Client: My target is a rhodanese-like domain-containing protein from an unclassified member of the Desulfurococcaceae, and I have a 68-residue minibinder.

The target sequence is MPVSFEEVDYKKVLELLKQGAVIIDVREPKSYAKEHISGAINIPASEIEKRVTELPANKPLIVYCSSHTCTASLAAAKKLTELGRKDVYRFVGGLLEWKTAGLPTESSA

The starting design is PPPKKKFKSPEERDEWIARKLKEAMKEHGLKYDEDDDEPDSPQGKLVQALMKNPGNPEEYDRIIRQVQ

A model of the two together, with the target as the first chain:
């Protein structure tokens, strides 16, 4: 049977983070450095397969990018599912939805 | 009024959103940026409107006129 990921809004992201989920910004490093969801790590979508071992094996994974216009999070979620991860969540609204809700971001720049 | 179109999958929805936004931005001489994350940008406003009222192209035209 196909393994799938779940699409979530910011409220579910908050719940998952309380459960210890890892939140992953799948944009390019320059975009991440400029502004990202507080606590997010950066693994560009194209690097997910080679860097999946950096992620805890037993925690939920949340992937996001800029907004619904950014399909990198879909590609990342699909790749993680293909690699056998079972608790994969795509935060579809991404950074745009997070900022619209007034939630905290960080900058590495 | 006729039923609104519904998407069969997240992939179909994402593709439709991207296509509609590219068309709207191009029609008004604005650059489409898939990485736009600003709530107050012209594109950010359109994305937010789409997510509130999917399949409502009249709202798009209104928003686009407002940000010109």
């Amino acid at each position: 049977m196909p393994v799938s990921f779940e699409e979530v809004d910011y409220k579910k992201v908050l719940e998952l983070l309380k459960q210890g989920a890892v939140i992953i910004d799948v944009r390019e490093p320059k975009s991440y450095a400029k502004e990202h969801i507080s606590g997010a790590i950066n693994i560009p979508a194209s690097e997910i397969e080679k860097r999946v071992t950096e992620l805890p094996a037993n925690k939920p994974l949340i992937v996001y990018c800029s907004s619904h216009t950014c399909t990198a999070s879909l590609a990342a979620a699909k790749k993680l599912t293909e690699l056998g991860r079972k608790d994969v969540y795509r935060f579809v609204g991404g950074l745009l939805e997070w900022k619209t809700a007034g939630l905290p971001t960080e900058s590495s720049a | 009024p006729p039923p609104k179109k519904k998407f069969k999958s997240p992939e179909e929805r994402d593709e439709w959103i991207a296509r509609k936004l590219k068309e709207a931005m191009k029609e008004h001489g604005l650059k489409y940026d898939e990485d736009d994350d600003e709530p107050d940008s012209p594109q950010g406003k359109l994305v937010q409107a789409l997510m509130k009222n999917p399949g409502n192209p009249e709202e798009y035209d209104r928003i686009i006129r407002q940000v010109q």

How does it sit?

Consultant: Structures and binding effects here all come from computation, not measurement. On the binder's first helix, Glu11, Arg13 and Asp14 form salt bridges with target Lys78, Glu7 and Arg90, respectively. In the following loop, binder Asp37 pairs with target Arg27 and Lys99. On the second helix, Val47 rests against target Leu96, and Met51 against target His68.

Client: Would you expect Ile17 to Val with Gly44 to Arg to destabilise the complex?

Consultant: Yes, probably severely, and no reliable binding mode emerges. Binder Ile17 lies against target His68, while Gly44 grazes target Leu96. Valine shortens a contacting side chain and arginine may crowd a tight spot, but either could be responsible.

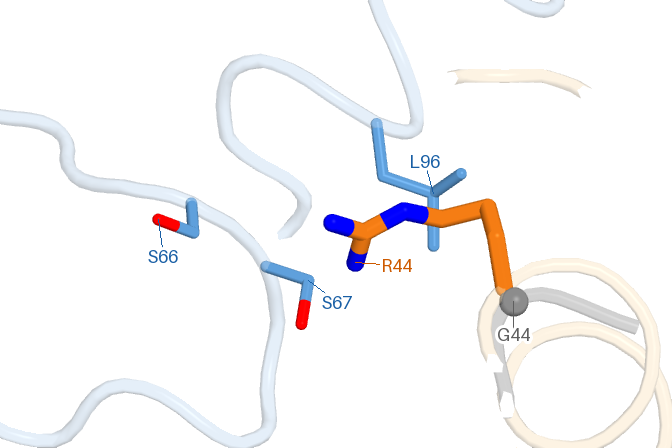
Gly44 to Arg, overlaid on the earlier pose near target Ser66, Ser67 and Leu96, with the old side chain gray, the new one orange and target residues blue. Each close-up shows one of several predicted models, with close polar atoms joined by dashes; only those that persist from model to model count as bonds in the text.

Client: Is a mutant with Pro10 to Glu, Asp14 to Glu, Tyr32 to Ala and Asp33 to Glu a stronger binder?

Consultant: No, it is predicted to be much weaker, with no dependable placement. Binder Pro10 touches target Glu7, so a glutamate there may be repelled. Alanine also removes the Tyr32 ring that lies against target Thr69. The individual effects cannot be separated.

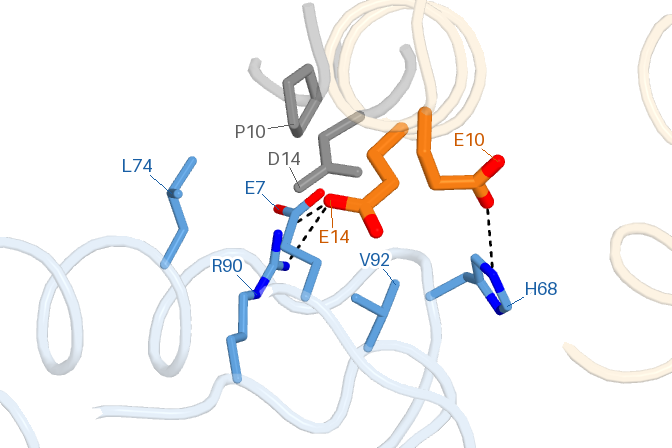
Asp14 to Glu and Pro10 to Glu, with target Glu7, Leu74 and Arg90.

Client: In the model, does Asp14 to Glu with Asp37 to Gln tighten or loosen the complex?

Consultant: It loosens the modelled complex. Binder Glu14 keeps the salt bridge to target Arg90, but neutral Gln37 gives up those to target Arg27 and Lys99. That lost charge is a plausible cause, although binder Arg13 also parts from target Glu7.

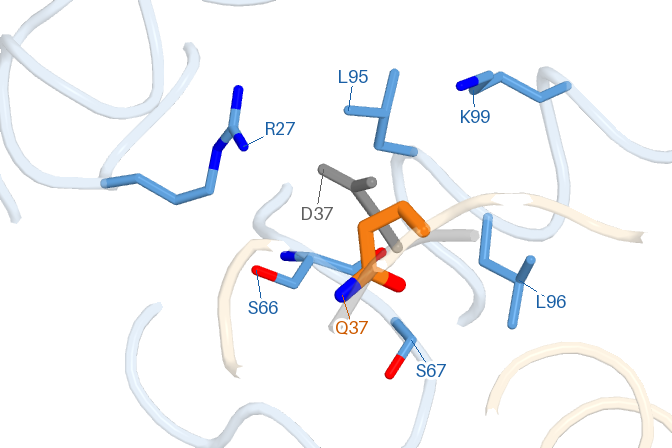
Asp37 to Gln, with target Arg27, Ser66, Leu95 and Lys99.

Client: Would Arg13 to Asn with Leu21 to Gln destabilise the complex?

Consultant: Yes, the predicted loss is large, and the binder finds no convincing position. Asparagine cannot replace the salt bridge from binder Arg13 to target Glu7. Leu21 only brushes target Thr69, but a polar replacement might disturb the binder's own packing.

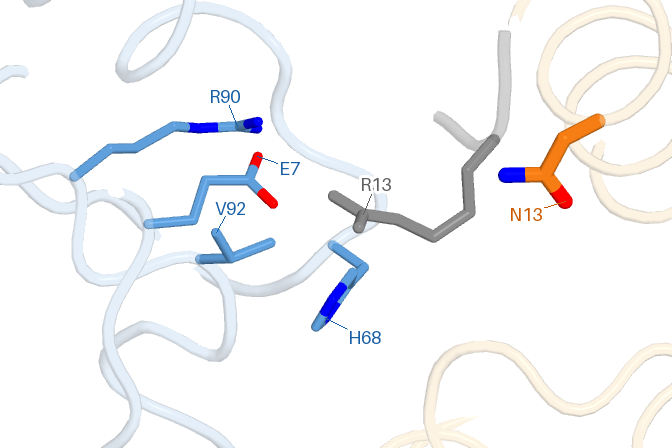
Arg13 to Asn, overlaid on the earlier pose near target Glu7 and Arg90.

Client: Does Glu11 to Gln with Asp14 to Lys make a stronger binder?

Consultant: No, a far weaker one in the prediction, with no trustworthy pose. The original acids pair with target Lys78 and Arg90. Neutralising one and reversing the other probably removes both attractions and sets a positive charge against Arg90.

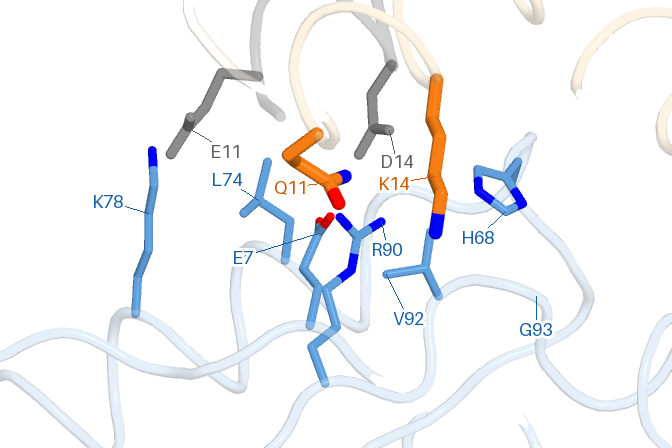
Asp14 to Lys and Glu11 to Gln, overlaid on the earlier pose near target Lys78 and Arg90.

Client: Does Met51 to Trp tighten or loosen the modelled complex?

Consultant: It tightens it in the model, and this becomes the working design. Binder Met51 touches target His68, whereas tryptophan reaches Val92 as well. Its broad ring probably covers more of this patch, outweighing lost hydrogen bonds from the binder's loop to target Thr69 and Lys99.

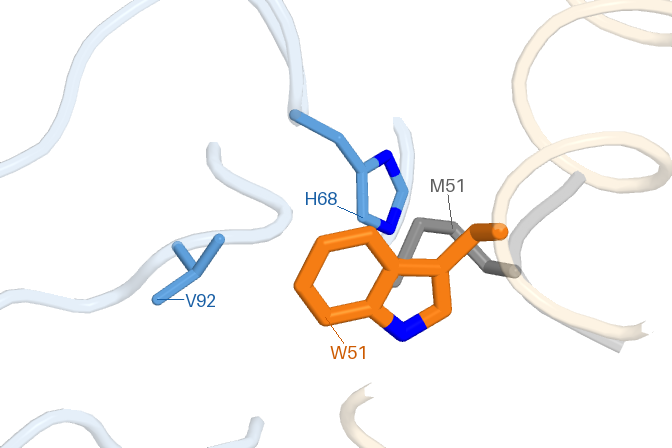
Met51 to Trp, with target His68 and Val92.

Client: Would you expect Ala24 to Leu, Lys26 to Glu, Glu38 to Ser and Val47 to Leu together to destabilise the complex?

Consultant: No, they likely stabilise it, and all four join the working design. Binder Val47, by now against target Thr69, becomes a leucine that also reaches His68 and Leu96. Ser38 surrenders a salt bridge to target Lys99 but removes a negative charge near target Glu35. Positions 24 and 26 make no lasting target contact. Better packing and less repulsion may both help, though no change is isolated.

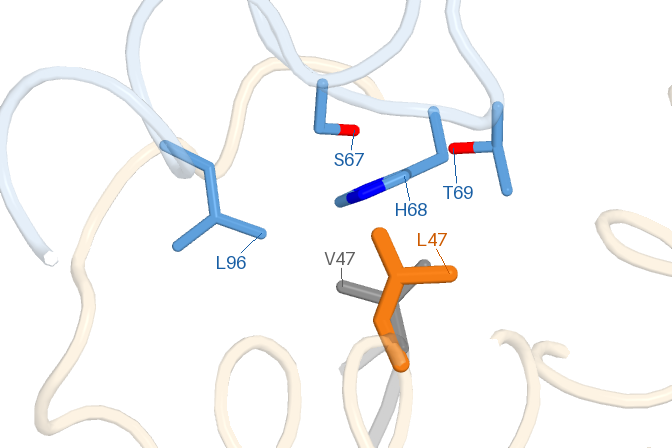
Val47 to Leu, with target His68, Thr69 and Leu96.

Client: Is the Asp14 to Asn mutant a stronger binder than the working design?

Consultant: No, it is predicted to be far weaker. Binder Asp14 has a salt bridge to target Arg90, which the neutral amide hardly reaches. Binder Glu11 and Arg13 lose their salt bridges too, suggesting that in this setting the acid helps seat the first helix.

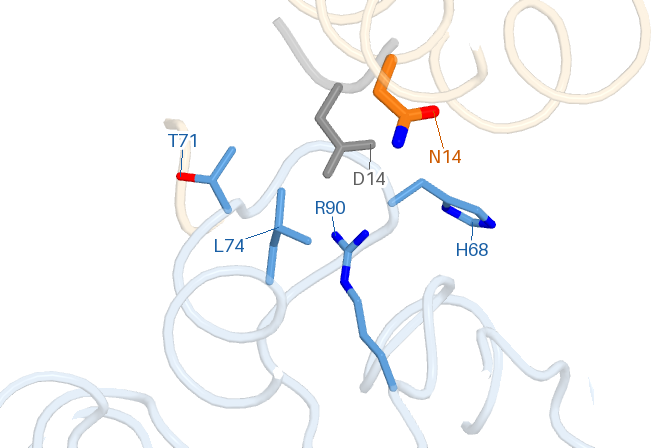
Asp14 to Asn, with target His68, Leu74 and Arg90.

Client: Does Gly44 to Pro tighten or loosen the complex?

Consultant: It loosens the modelled complex greatly, leaving no credible pose. Binder Gly44 only skims target Leu96, so lost contact explains little. Proline may distort the second helix or, like the earlier arginine, need more room than there is.

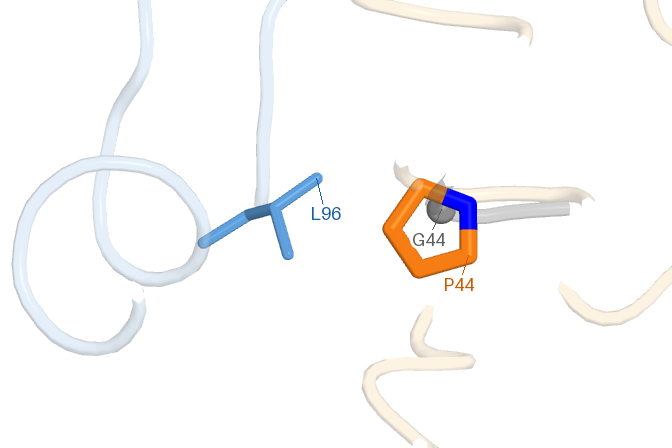
Gly44 to Pro, with target Leu96.

Client: Would Asp14 to Asn with Ile17 to Phe destabilise the complex?

Consultant: No, it is likely stabilised, and the working design takes both changes. In place of a salt bridge, binder Asn14 now hydrogen-bonds to target Arg90 and the backbone of Thr69 and Cys70. An amide can both donate and accept such bonds. Since Asn14 alone fares badly, Phe17 makes the difference, yet it touches target Thr69 less than isoleucine does. It may act indirectly, by altering how the helix sits.

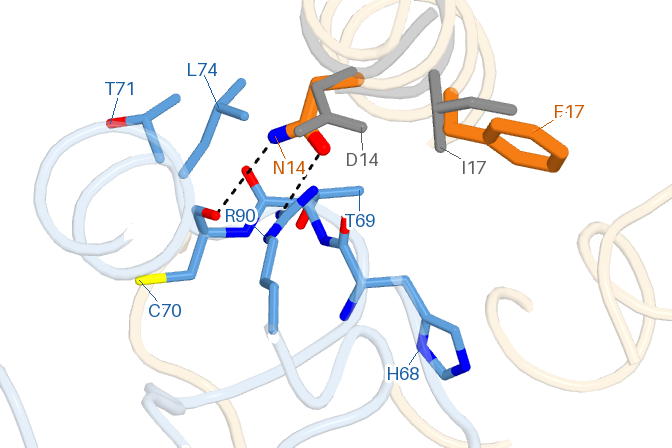
Asp14 to Asn and Ile17 to Phe, with target Thr69, Cys70 and Arg90.

Client: Is a mutant with Ala18 to His and Leu47 to Ser a stronger binder?

Consultant: No, its predicted binding is much weaker. Binder Ser47 hydrogen-bonds to target His68 but gives up leucine's packing across His68, Thr69 and Leu96. His18 also sits less closely against target Thr69 than alanine does. The new polar contact apparently cannot repay the lost packing.

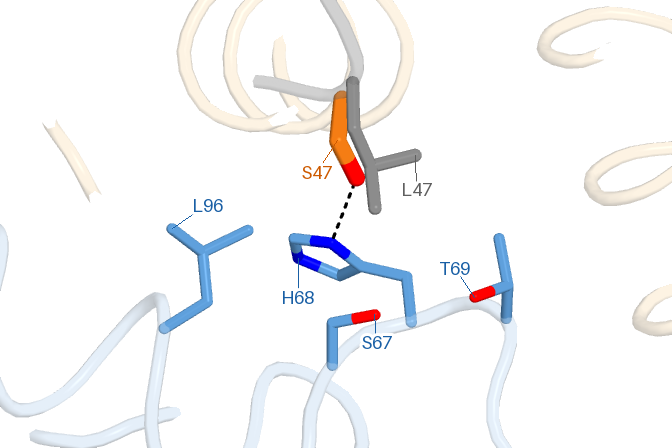
Leu47 to Ser, with target His68, Thr69 and Leu96.

Client: Do Glu11 to Leu, Arg13 to Lys, Asn14 to Leu and Asp37 to Tyr tighten or loosen the complex?

Consultant: They loosen it drastically in the model, and the binder's placement becomes uncertain. Lysine keeps the charge at binder position 13. The other replacements cannot reproduce the salt bridges to target Lys78, Arg27 and Lys99, or the hydrogen bonds of binder Asn14. Any of these losses could matter.

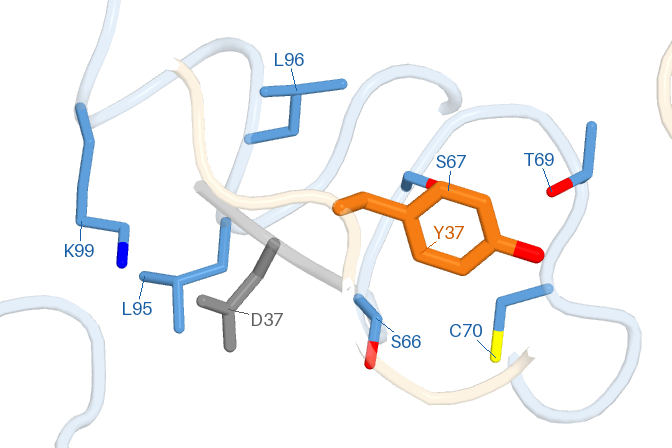
Asp37 to Tyr, overlaid on the earlier pose near target Ser66, Leu95 and Lys99.

Client: Would you expect Leu21 to Ile, Glu34 to Asp, Asp36 to Glu and Leu47 to Phe to destabilise the complex?

Consultant: Yes, likely by a wide margin, with no reliable pose. The first three positions only graze the target's loop from Ser66 to Thr69. Binder Leu47 fits against target His68, Thr69 and Leu96, where a rigid ring may be too bulky, though that remains a guess.

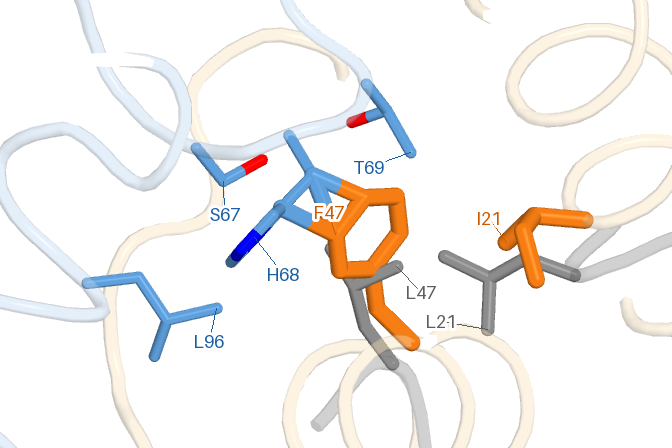
Leu47 to Phe and Leu21 to Ile, with target His68, Thr69 and Leu96.

Client: Is the Glu27 to Lys mutant a stronger binder?

Consultant: No, it is predicted to be about equivalent, so the working design keeps Glu27. Neither side chain at this first-helix position holds a contact with the target, which probably explains why reversing the charge matters so little.

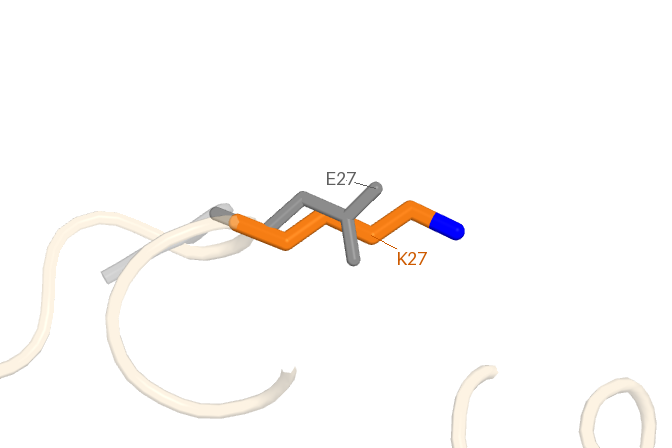
Glu27 to Lys, with no target residue close enough to draw.

Client: Do Asn14 to Asp, Leu47 to Val, Trp51 to Met and Asn56 to Asp tighten or loosen the complex?

Consultant: They loosen the modelled complex substantially. Binder Asp14 regains the salt bridge to target Arg90 but lacks the bonds to the backbone of Thr69 and Cys70. Val47 retains only target Leu96, and Met51 loses target Val92. Position 56 stays off the interface, so the three reversions are the likelier causes.

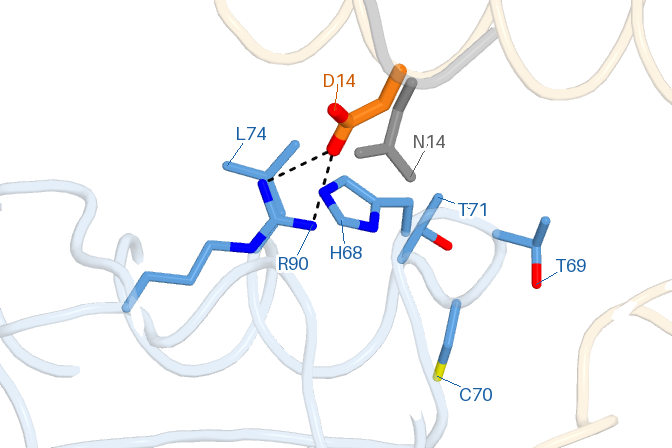
Asn14 to Asp, with target Thr69, Cys70 and Arg90.

Client: Would just Asn14 to Asp and Trp51 to Met destabilise the complex?

Consultant: Yes, the expected loss is again large. The hydrogen bonds to the target's backbone and the contact with its Val92 disappear, and binder Leu47 slips away from target His68. Keeping that leucine is apparently not enough.

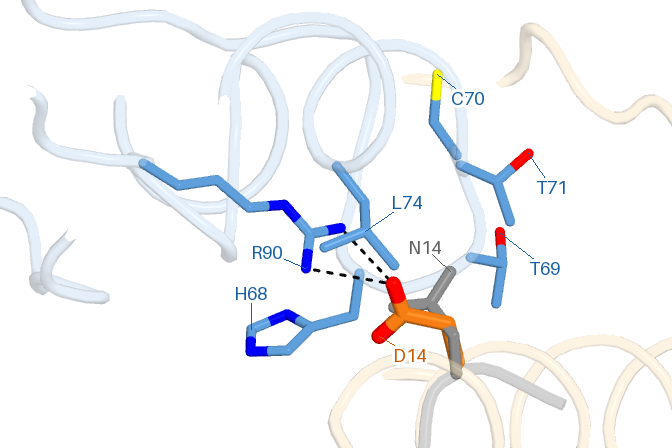
Asn14 to Asp, with target His68, Thr69, Cys70 and Arg90.

Client: Is a mutant with only Leu47 to Val and Trp51 to Met a stronger binder?

Consultant: No, it is computed to be far weaker. The smaller side chains cover less of the target: Val47 loses His68 and Thr69, and Met51 loses Val92. Binder Asn14 also drops its hydrogen bond to target Arg90, hinting that packing by the second helix supports the first.

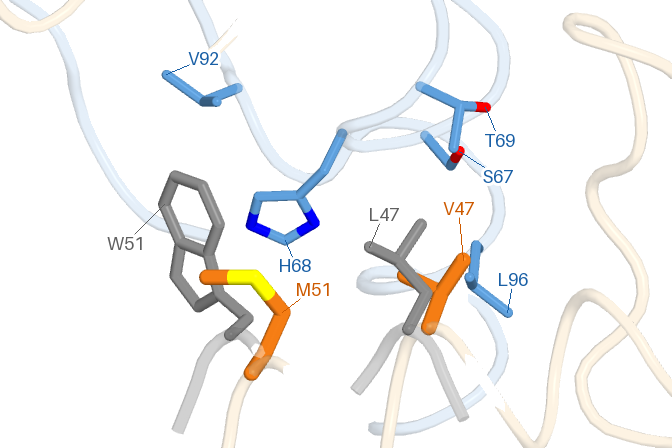
Leu47 to Val and Trp51 to Met, with target His68, Thr69, Val92 and Leu96.

Client: Do Asn14 to Glu, Asp37 to Trp, Leu47 to Trp and Gln48 to Glu tighten or loosen the complex?

Consultant: They loosen it sharply in the model, with no convincing arrangement left. Binder Glu14 cannot donate hydrogen bonds as asparagine does, Trp37 cannot form salt bridges, and Trp47 may overfill its site. Glu48 puts a charge where glutamine touches target Leu96 and hydrogen-bonds to Thr100. The blame cannot be divided among them.

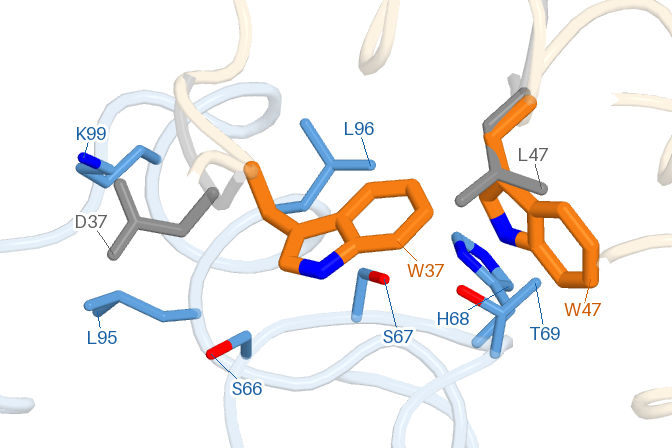
Asp37 to Trp and Leu47 to Trp, overlaid on the earlier pose near target His68, Thr69, Leu96 and Lys99.

Client: Which design comes out best overall?

Consultant: The working design carrying Asn14, Phe17, Leu24, Glu26, Ser38, Leu47 and Trp51. It is predicted to bind far better than the start, with a confidently modelled interface.

Its sequence is PPPKKKFKSPEERNEWFARKLKELMEEHGLKYDEDDDSPDSPQGKLLQALWKNPGNPEEYDRIIRQVQ

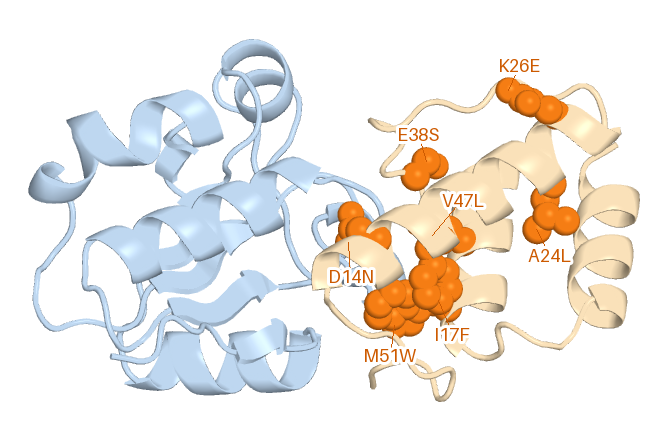
The final complex, with the target pale blue, the binder pale orange and side chains that differ from the start as orange spheres.

Client: So what does this target want from a binder?

Consultant: The predictions favor broad packing from the second helix: tryptophan at binder position 51 over target His68 and Val92, and leucine at 47 across His68, Thr69 and Leu96. On the first helix they favor Asn14 bonding to target Arg90 and the backbone of Thr69 and Cys70, provided Phe17 accompanies it. With Ile17, aspartate does better there.

They also favor keeping complementary charges: binder Glu11 for target Lys78, Arg13 for target Glu7, and Asp37 for target Arg27 and Lys99. They argue against proline, and perhaps any bulk, at binder position 44, and against smaller or aromatic residues at 47. The evidence on these charges and on position 47 comes from combined changes, so it is less certain than the case for Trp51.